# An antibody Fv against the biotin carboxyl carrier protein

The target is the biotin carboxyl carrier protein subunit of acetyl-CoA carboxylase from Gammaproteobacteria.

Target sequence: MPREIRSVVTGTVYQIEVAAGEQVKLGADLIILESMKMEIPIVAETDGTVIEVYCNEGDSVIEGQVLLMVDPD

Starting Fv, with heavy (HC) and light (LC) chains each numbered sequentially: VH: EVQLVQSGAEVKKPGASVKVSCKASGYRFTPYSIHWVRQAPGQGLEWIGGIYVRTGETIYRRKFQGRVTMTADTSTSTVYMELSSLRSEDTAVYYCARLRGGSFSYWGQGTLVTVSS VL: DVQVTQSPSSLSASVGDRVTITCRSSQSINADIFLNSLSWYLHKPGKAPQLLIYEASNRASGVPDRFSGSGSGTDFTLTISSLQPEDFATYYCMQKLNLIATFGQGTKVEIK

The two are predicted to dock like this:
Amino acid sequence: MPREIRSVVTGTVYQIEVAAGEQVKLGADLIILESMKMEIPIVAETDGTVIEVYCNEGDSVIEGQVLLMVDPD
Amino acid sequence: EVQLVQSGAEVKKPGASVKVSCKASGYRFTPYSIHWVRQAPGQGLEWIGGIYVRTGETIYRRKFQGRVTMTADTSTSTVYMELSSLRSEDTAVYYCARLRGGSFSYWGQGTLVTVSS
Amino acid sequence: DVQVTQSPSSLSASVGDRVTITCRSSQSINADIFLNSLSWYLHKPGKAPQLLIYEASNRASGVPDRFSGSGSGTDFTLTISSLQPEDFATYYCMQKLNLIATFGQGTKVEIK
Repeated sequence: MPREIRSVVTGTVYQIEVAAGEQVKLGADLIILESMKMEIPIVAETDGTVIEVYCNEGDSVIEGQVLLMVDPD
Repeated sequence: EVQLVQSGAEVKKPGASVKVSCKASGYRFTPYSIHWVRQAPGQGLEWIGGIYVRTGETIYRRKFQGRVTMTADTSTSTVYMELSSLRSEDTAVYYCARLRGGSFSYWGQGTLVTVSS
Repeated sequence: DVQVTQSPSSLSASVGDRVTITCRSSQSINADIFLNSLSWYLHKPGKAPQLLIYEASNRASGVPDRFSGSGSGTDFTLTISSLQPEDFATYYCMQKLNLIATFGQGTKVEIK
């Protein structure tokens, strides 16, 4: 079942490393956030398929905001 | 500023192929997918398919499977759509669009492809 | 495959009227594990489509307040609260589900 992946901080989307439809492996970087000049990677917790990405690079995000959906293998 | 700039209009005969380009600028190209949507005269918008730029993986609407090929060139930030075995009903304006969050915020200007005998 | 049906196919209205367009999907997109992937577009001859509403109810950047979206499950609505002369166009909903995008057939809005 697809699962929401949420921001762990309030900050800015620095880089997005995946797109909808892409296969990802455990440990792959999905999105890099920036908070107070620190880069905070959001990583894949399973192998799976990216279903949707809901943010753009440069967006402000709040803690708990849905960033993307992944369907685990 | 995000921009998608498409190649110019094409006139083709039935049975030929057409290749339309879509050059992206103003953003990091690879983490976004580019999709193609067309509109034939008097018809609505029709999604054709998309390409996941970073991997080159594609997804096509079943109706176009076997006739459409999408490719990306990351060195030029350009996506291509090739449609083969053209018929008169393929006459349409073809748009590229960037997908995010399940929707298309940015569109190319459109490319008219005319298929006539 | 998902089928997406808009209603009405066309309408005529006066400046200032409230206009409502509906979109029905053959499959629900608002399960607890999916965000809404229904969006609304405006399309005028000779121009690229323009995103109006994303995720069923969020207005895209630069879109006037008179446009709003609502709905969930299989039934969705675009409302123009006070129609303006520049709003004559064809409107499309689009559902994205299972990596596939499907447009409704369109609703042509003509201003009297």

The structures are predictions, and every binding outcome is inferred from them rather than measured.

## CDR-H2 and CDR-H3

The first design combines HC Tyr52Thr and HC Glu57Lys in CDR-H2, and is predicted to impair binding. In the starting Fv, our initial baseline, the tyrosine lies against target Ala20 and Gly21, while the glutamate only grazes target Gly21 and Glu22. The variant cannot be placed reliably. Losing the ring is a plausible cause, but the charge reversal may also contribute.

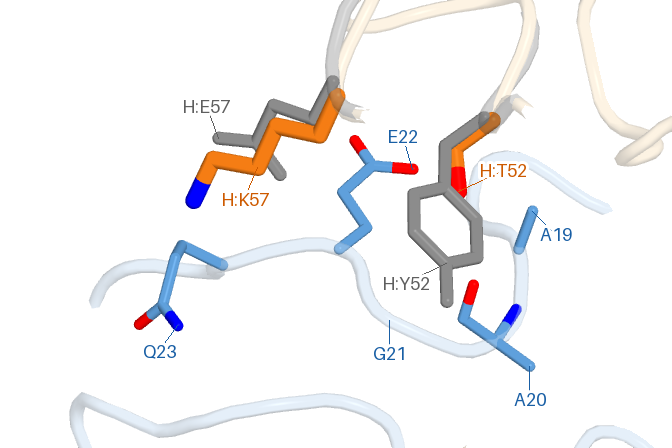
HC Tyr52Thr and Glu57Lys laid onto the baseline pose near target Ala19 to Gln23, with old side chains gray, new ones orange and target residues blue. Each close-up shows one of several predicted models, with close polar atoms joined by dashes; a bond that most other predictions lack is treated as absent in the text.

HC Arg100Thr, in CDR-H3, comes out ahead in the prediction. The arginine lies along target Val53, Tyr54 and Cys55 and hydrogen-bonds to the Cys55 backbone; threonine keeps only the Tyr54 contact. However, HC Pro31 gains a backbone contact with target Ala20, and HC Tyr32 meets target Val53 and switches its hydrogen bond from the backbone of target Glu57 to that of Cys55. The shorter side chain may let CDR-H1 settle better, although HC Arg28 and HC Arg54 lose some contact. This design becomes the baseline.

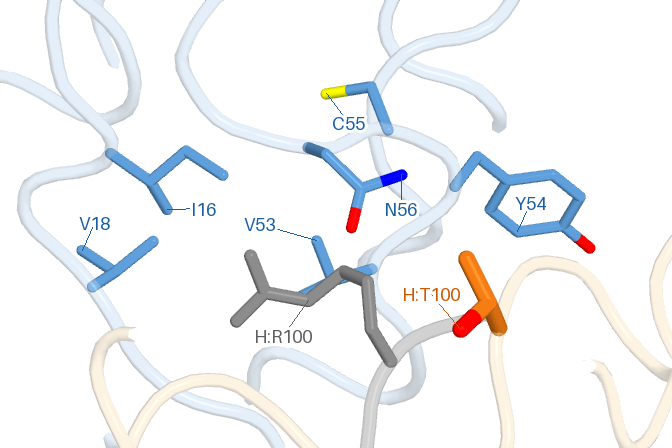
HC Arg100Thr beside target Val53, Tyr54 and Cys55.

With HC Tyr52Phe, predicted binding is improved. The ring still covers target Ala20 and Gly21, while HC Arg54 gains packing against target Glu22, and LC Phe34 against target Pro2. This patch, with so little side chain, seems to suit a flat ring and have no need for the hydroxyl. The substitution is carried forward.

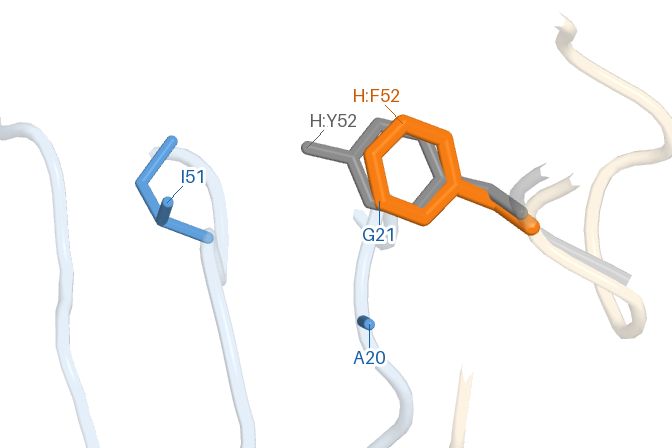
HC Tyr52Phe with target Ala20, Gly21 and Ile51.

## CDR-L3

LC Lys96Asn is predicted to impair binding severely. The lysine forms a salt bridge with target Glu52, and with asparagine no dependable pose emerges. A short, neutral amide cannot replace that charge pairing, which probably contributes to the loss.

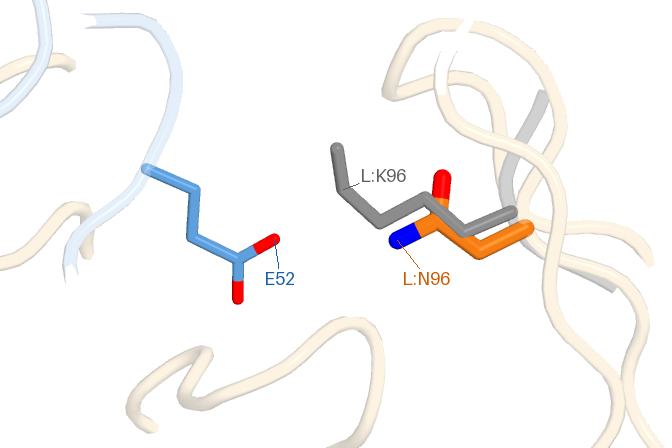
LC Lys96Asn and target Glu52.

Nearby, LC Leu99Trp comes out behind in the prediction. Leucine only brushes target Ile51, whereas tryptophan rests against it. The contacts do not explain the result, but they show that added packing need not make a better design.

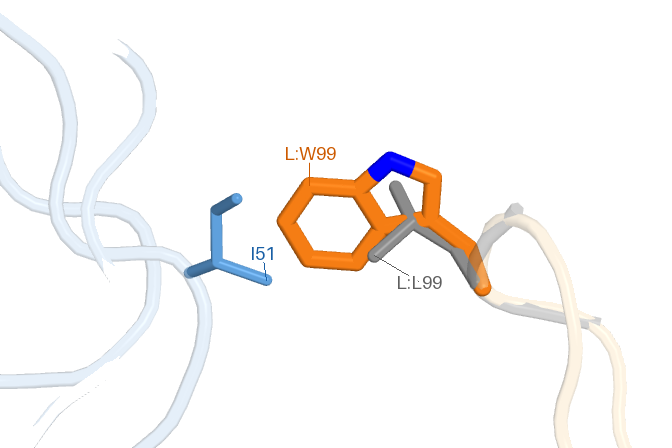
LC Leu99Trp next to target Ile51.

## CDR-H3 and target residues 52 to 56

When HC Thr100Asn is paired with HC Gly101Leu, predicted binding is sharply reduced. In the baseline, the threonine contacts target Tyr54, and the glycine backbone hydrogen-bonds to target Glu52 and the Val53 backbone. The variant's placement is uncertain. Glycine allows a close backbone approach that leucine might obstruct, though neither substitution is tested alone.

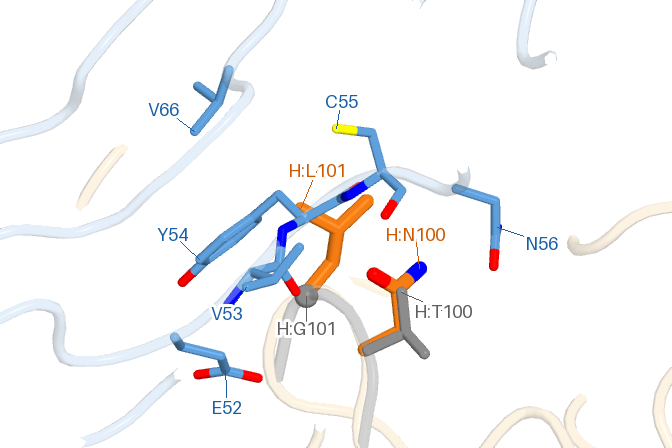
HC Thr100Asn and Gly101Leu laid onto the baseline pose along target Glu52 to Asn56.

HC Arg98Leu falls far behind in the prediction. Arginine hydrogen-bonds to target Asn56, and the leucine variant yields no trustworthy complex. Leucine is shorter and has no polar side-chain group, suggesting that reach and hydrogen bonding matter here.

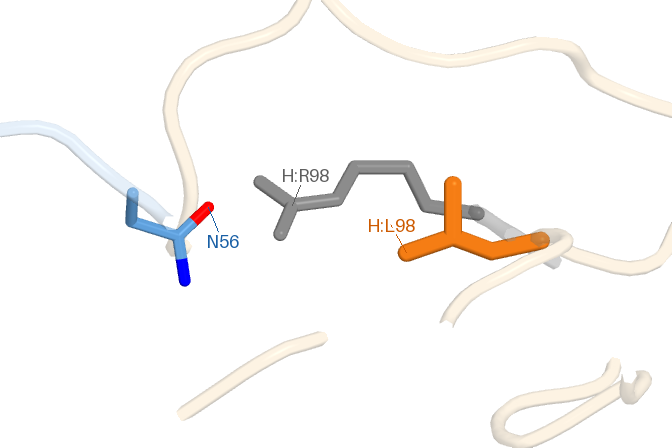
HC Arg98Leu near target Asn56.

## CDR-H1 and CDR-L1

Together, HC Tyr32His and LC Phe34Tyr are predicted to impair binding greatly. HC Tyr32 contacts target Val53 and bonds to the Cys55 backbone, while LC Phe34 sits against target Pro2, Glu4 and Met69. Although both changes look conservative, no reliable pose remains. Histidine may fall short of the backbone, or the added hydroxyl may suit the partly nonpolar patch poorly; the effects cannot be separated.

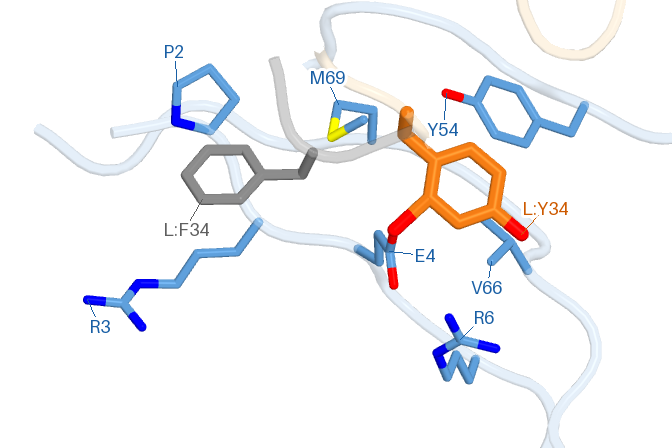
LC Phe34Tyr among target residues including Pro2, Glu4 and Met69.

Predicted binding is reduced by HC Arg28Tyr. Arginine hydrogen-bonds to the backbone of target Ile16 and forms a salt bridge with target Glu57. Tyrosine stays against that glutamate but makes neither polar interaction, and HC Gly101 loses its bond to target Val53. New hydrogen bonds, from HC Tyr32 to target Asn56 and from HC Thr100 to target Glu52, apparently do not compensate.

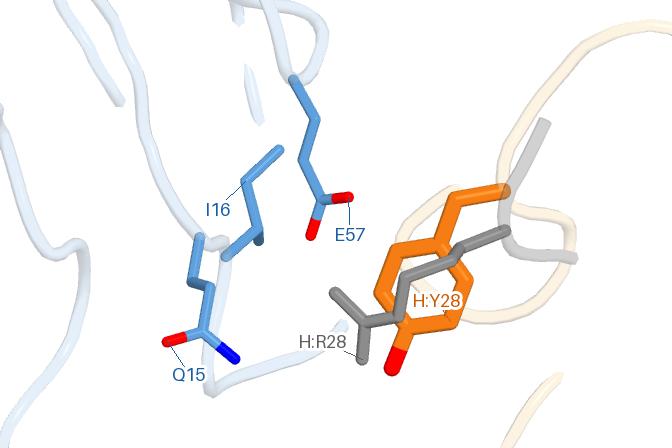
HC Arg28Tyr with target Gln15, Ile16 and Glu57.

## Around target Glu52

HC Gly102Asn, in CDR-H3, is predicted to impair binding. The glycine backbone hydrogen-bonds to target Glu52. Asparagine bonds to target Tyr54 instead, and neighbouring HC Gly101 also loses its bond to the glutamate. A side chain here seems to disturb how the loop presents its backbone.

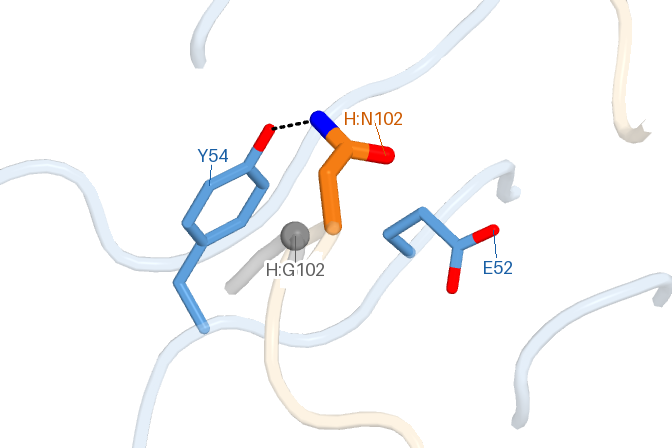
HC Gly102Asn beside target Glu52 and Tyr54.

A design carrying LC Phe34Leu and LC Lys96Leu comes out behind in the prediction. LC Leu34 keeps the ring's partners and adds target Arg3, and LC Leu99 gains packing against target Ile51. LC Leu96, however, hardly reaches target Glu52. The missing salt bridge is the likelier cause, given LC Lys96Asn, but a cost from losing the ring cannot be excluded.

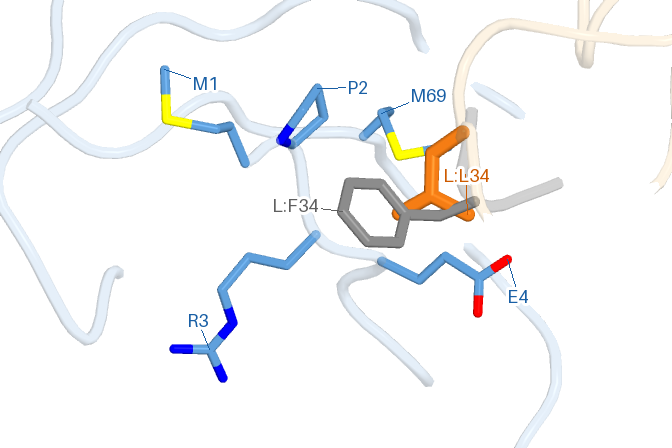
LC Phe34Leu with target Met1 to Glu4 and Met69.

## The heavy chain and target residues 16 to 21

Combining HC Arg28Tyr with HC Phe52Leu leaves predicted binding greatly reduced. The pair removes both the arginine that engages target Ile16 and Glu57 and the ring over target Ala20 and Gly21, and the pose becomes uncertain. Since HC Arg28Tyr alone costs less, leucine appears to be a poor replacement for the ring, at least in this combination.

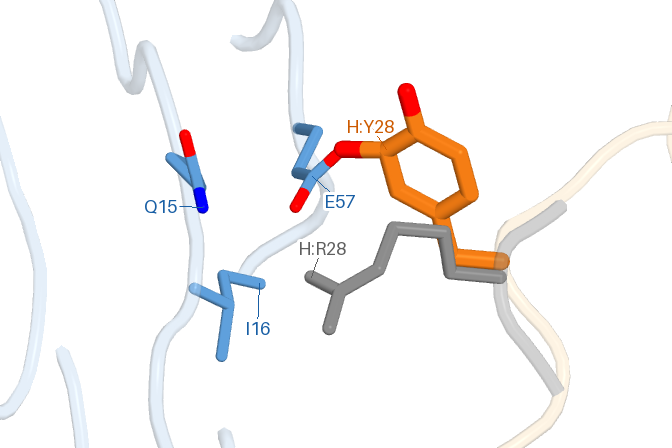
HC Arg28Tyr, from the paired design, near target Gln15, Ile16 and Glu57.

HC Pro31Ile and HC Ser33Ala, both in CDR-H1, are predicted to improve binding greatly. Isoleucine retains proline's contacts with target Ile16 and the Ala20 backbone, and also reaches target Val53. Alanine, like serine, only skims target Ala20. Better filling of the hydrophobic patch is a reasonable explanation, though neither substitution is isolated. The gain comes despite HC Arg54 losing packing against target Glu22 and HC Gly101 losing its bond to target Glu52. Both substitutions enter the baseline.

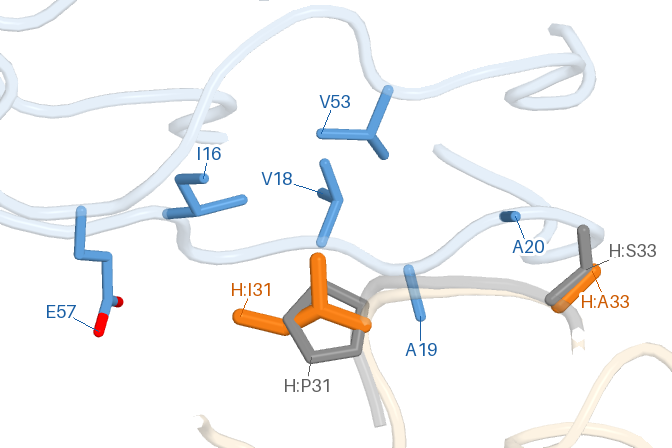
HC Pro31Ile and Ser33Ala near target Ile16, Ala20 and Val53.

## Along CDR-H3 and CDR-H2

With HC Gly102Tyr, predicted binding is strongly reduced. The baseline glycine still bonds through its backbone to target Glu52, whereas the variant has no well-defined placement. As with asparagine, the likely difficulty is fitting a side chain into a closely apposed loop.

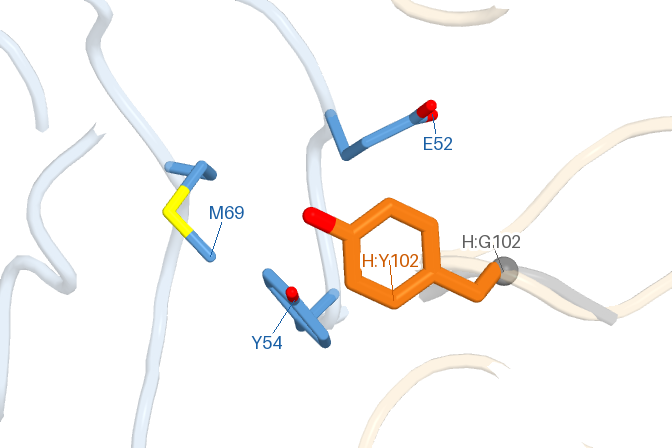
HC Gly102Tyr with target Glu52, Tyr54 and Met69.

The pairing of HC Thr55Gly in CDR-H2 with HC Tyr106Gln in CDR-H3 comes out far behind in the prediction. The threonine only grazes target Gly21 and Glu22, and the tyrosine target Asn56; neither replacement keeps a consistent contact. Elsewhere, HC Gly102 loses its bond to target Glu52 and LC Leu35 its contact with target Ile51, while LC Glu55 meets target Tyr54. One or both original residues may therefore help hold the loops in shape.

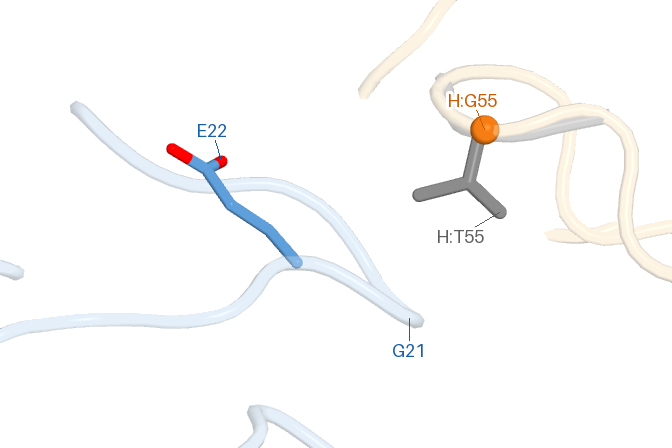
HC Thr55Gly beside target Gly21 and Glu22.

## What the target wants from a binder

The best design carries HC Pro31Ile, Ser33Ala, Tyr52Phe and Arg100Thr. It comes out far ahead of the starting Fv in the prediction, with a confidently modelled interface.

Its sequence: VH: EVQLVQSGAEVKKPGASVKVSCKASGYRFTIYAIHWVRQAPGQGLEWIGGIFVRTGETIYRRKFQGRVTMTADTSTSTVYMELSSLRSEDTAVYYCARLTGGSFSYWGQGTLVTVSS VL: DVQVTQSPSSLSASVGDRVTITCRSSQSINADIFLNSLSWYLHKPGKAPQLLIYEASNRASGVPDRFSGSGSGTDFTLTISSLQPEDFATYYCMQKLNLIATFGQGTKVEIK

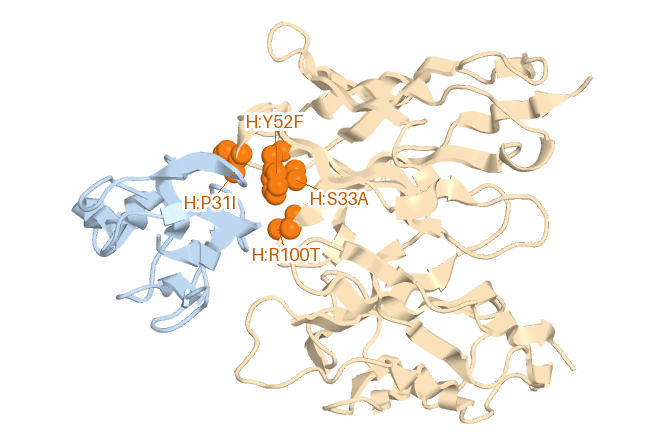
The whole final complex, with the target pale blue, the binder pale orange and side chains that differ from the start as orange spheres.

The predictions favor nonpolar packing from HC Ile31 against target Ile16 and Val53, accompanied by HC Ala33, and from HC Phe52 over target Ala20 and Gly21. They prefer compact threonine to arginine at HC 100, followed by glycines at HC 101 and 102, whose backbones bond to target Val53 and Glu52. Long, positively charged side chains supply polar anchors: HC Arg28 for target Glu57, HC Arg98 for target Asn56, and LC Lys96 for target Glu52. HC Tyr32 and LC Phe34 seem worth retaining, although, as for HC Gly101, the evidence comes only from paired substitutions.

The predictions disfavor removing those charges, adding side chains to the glycine pair, replacing the ring at HC 52, or placing tryptophan at LC 99. They also argue for caution at HC Thr55 and HC Tyr106, where little direct contact does not guarantee freedom to substitute.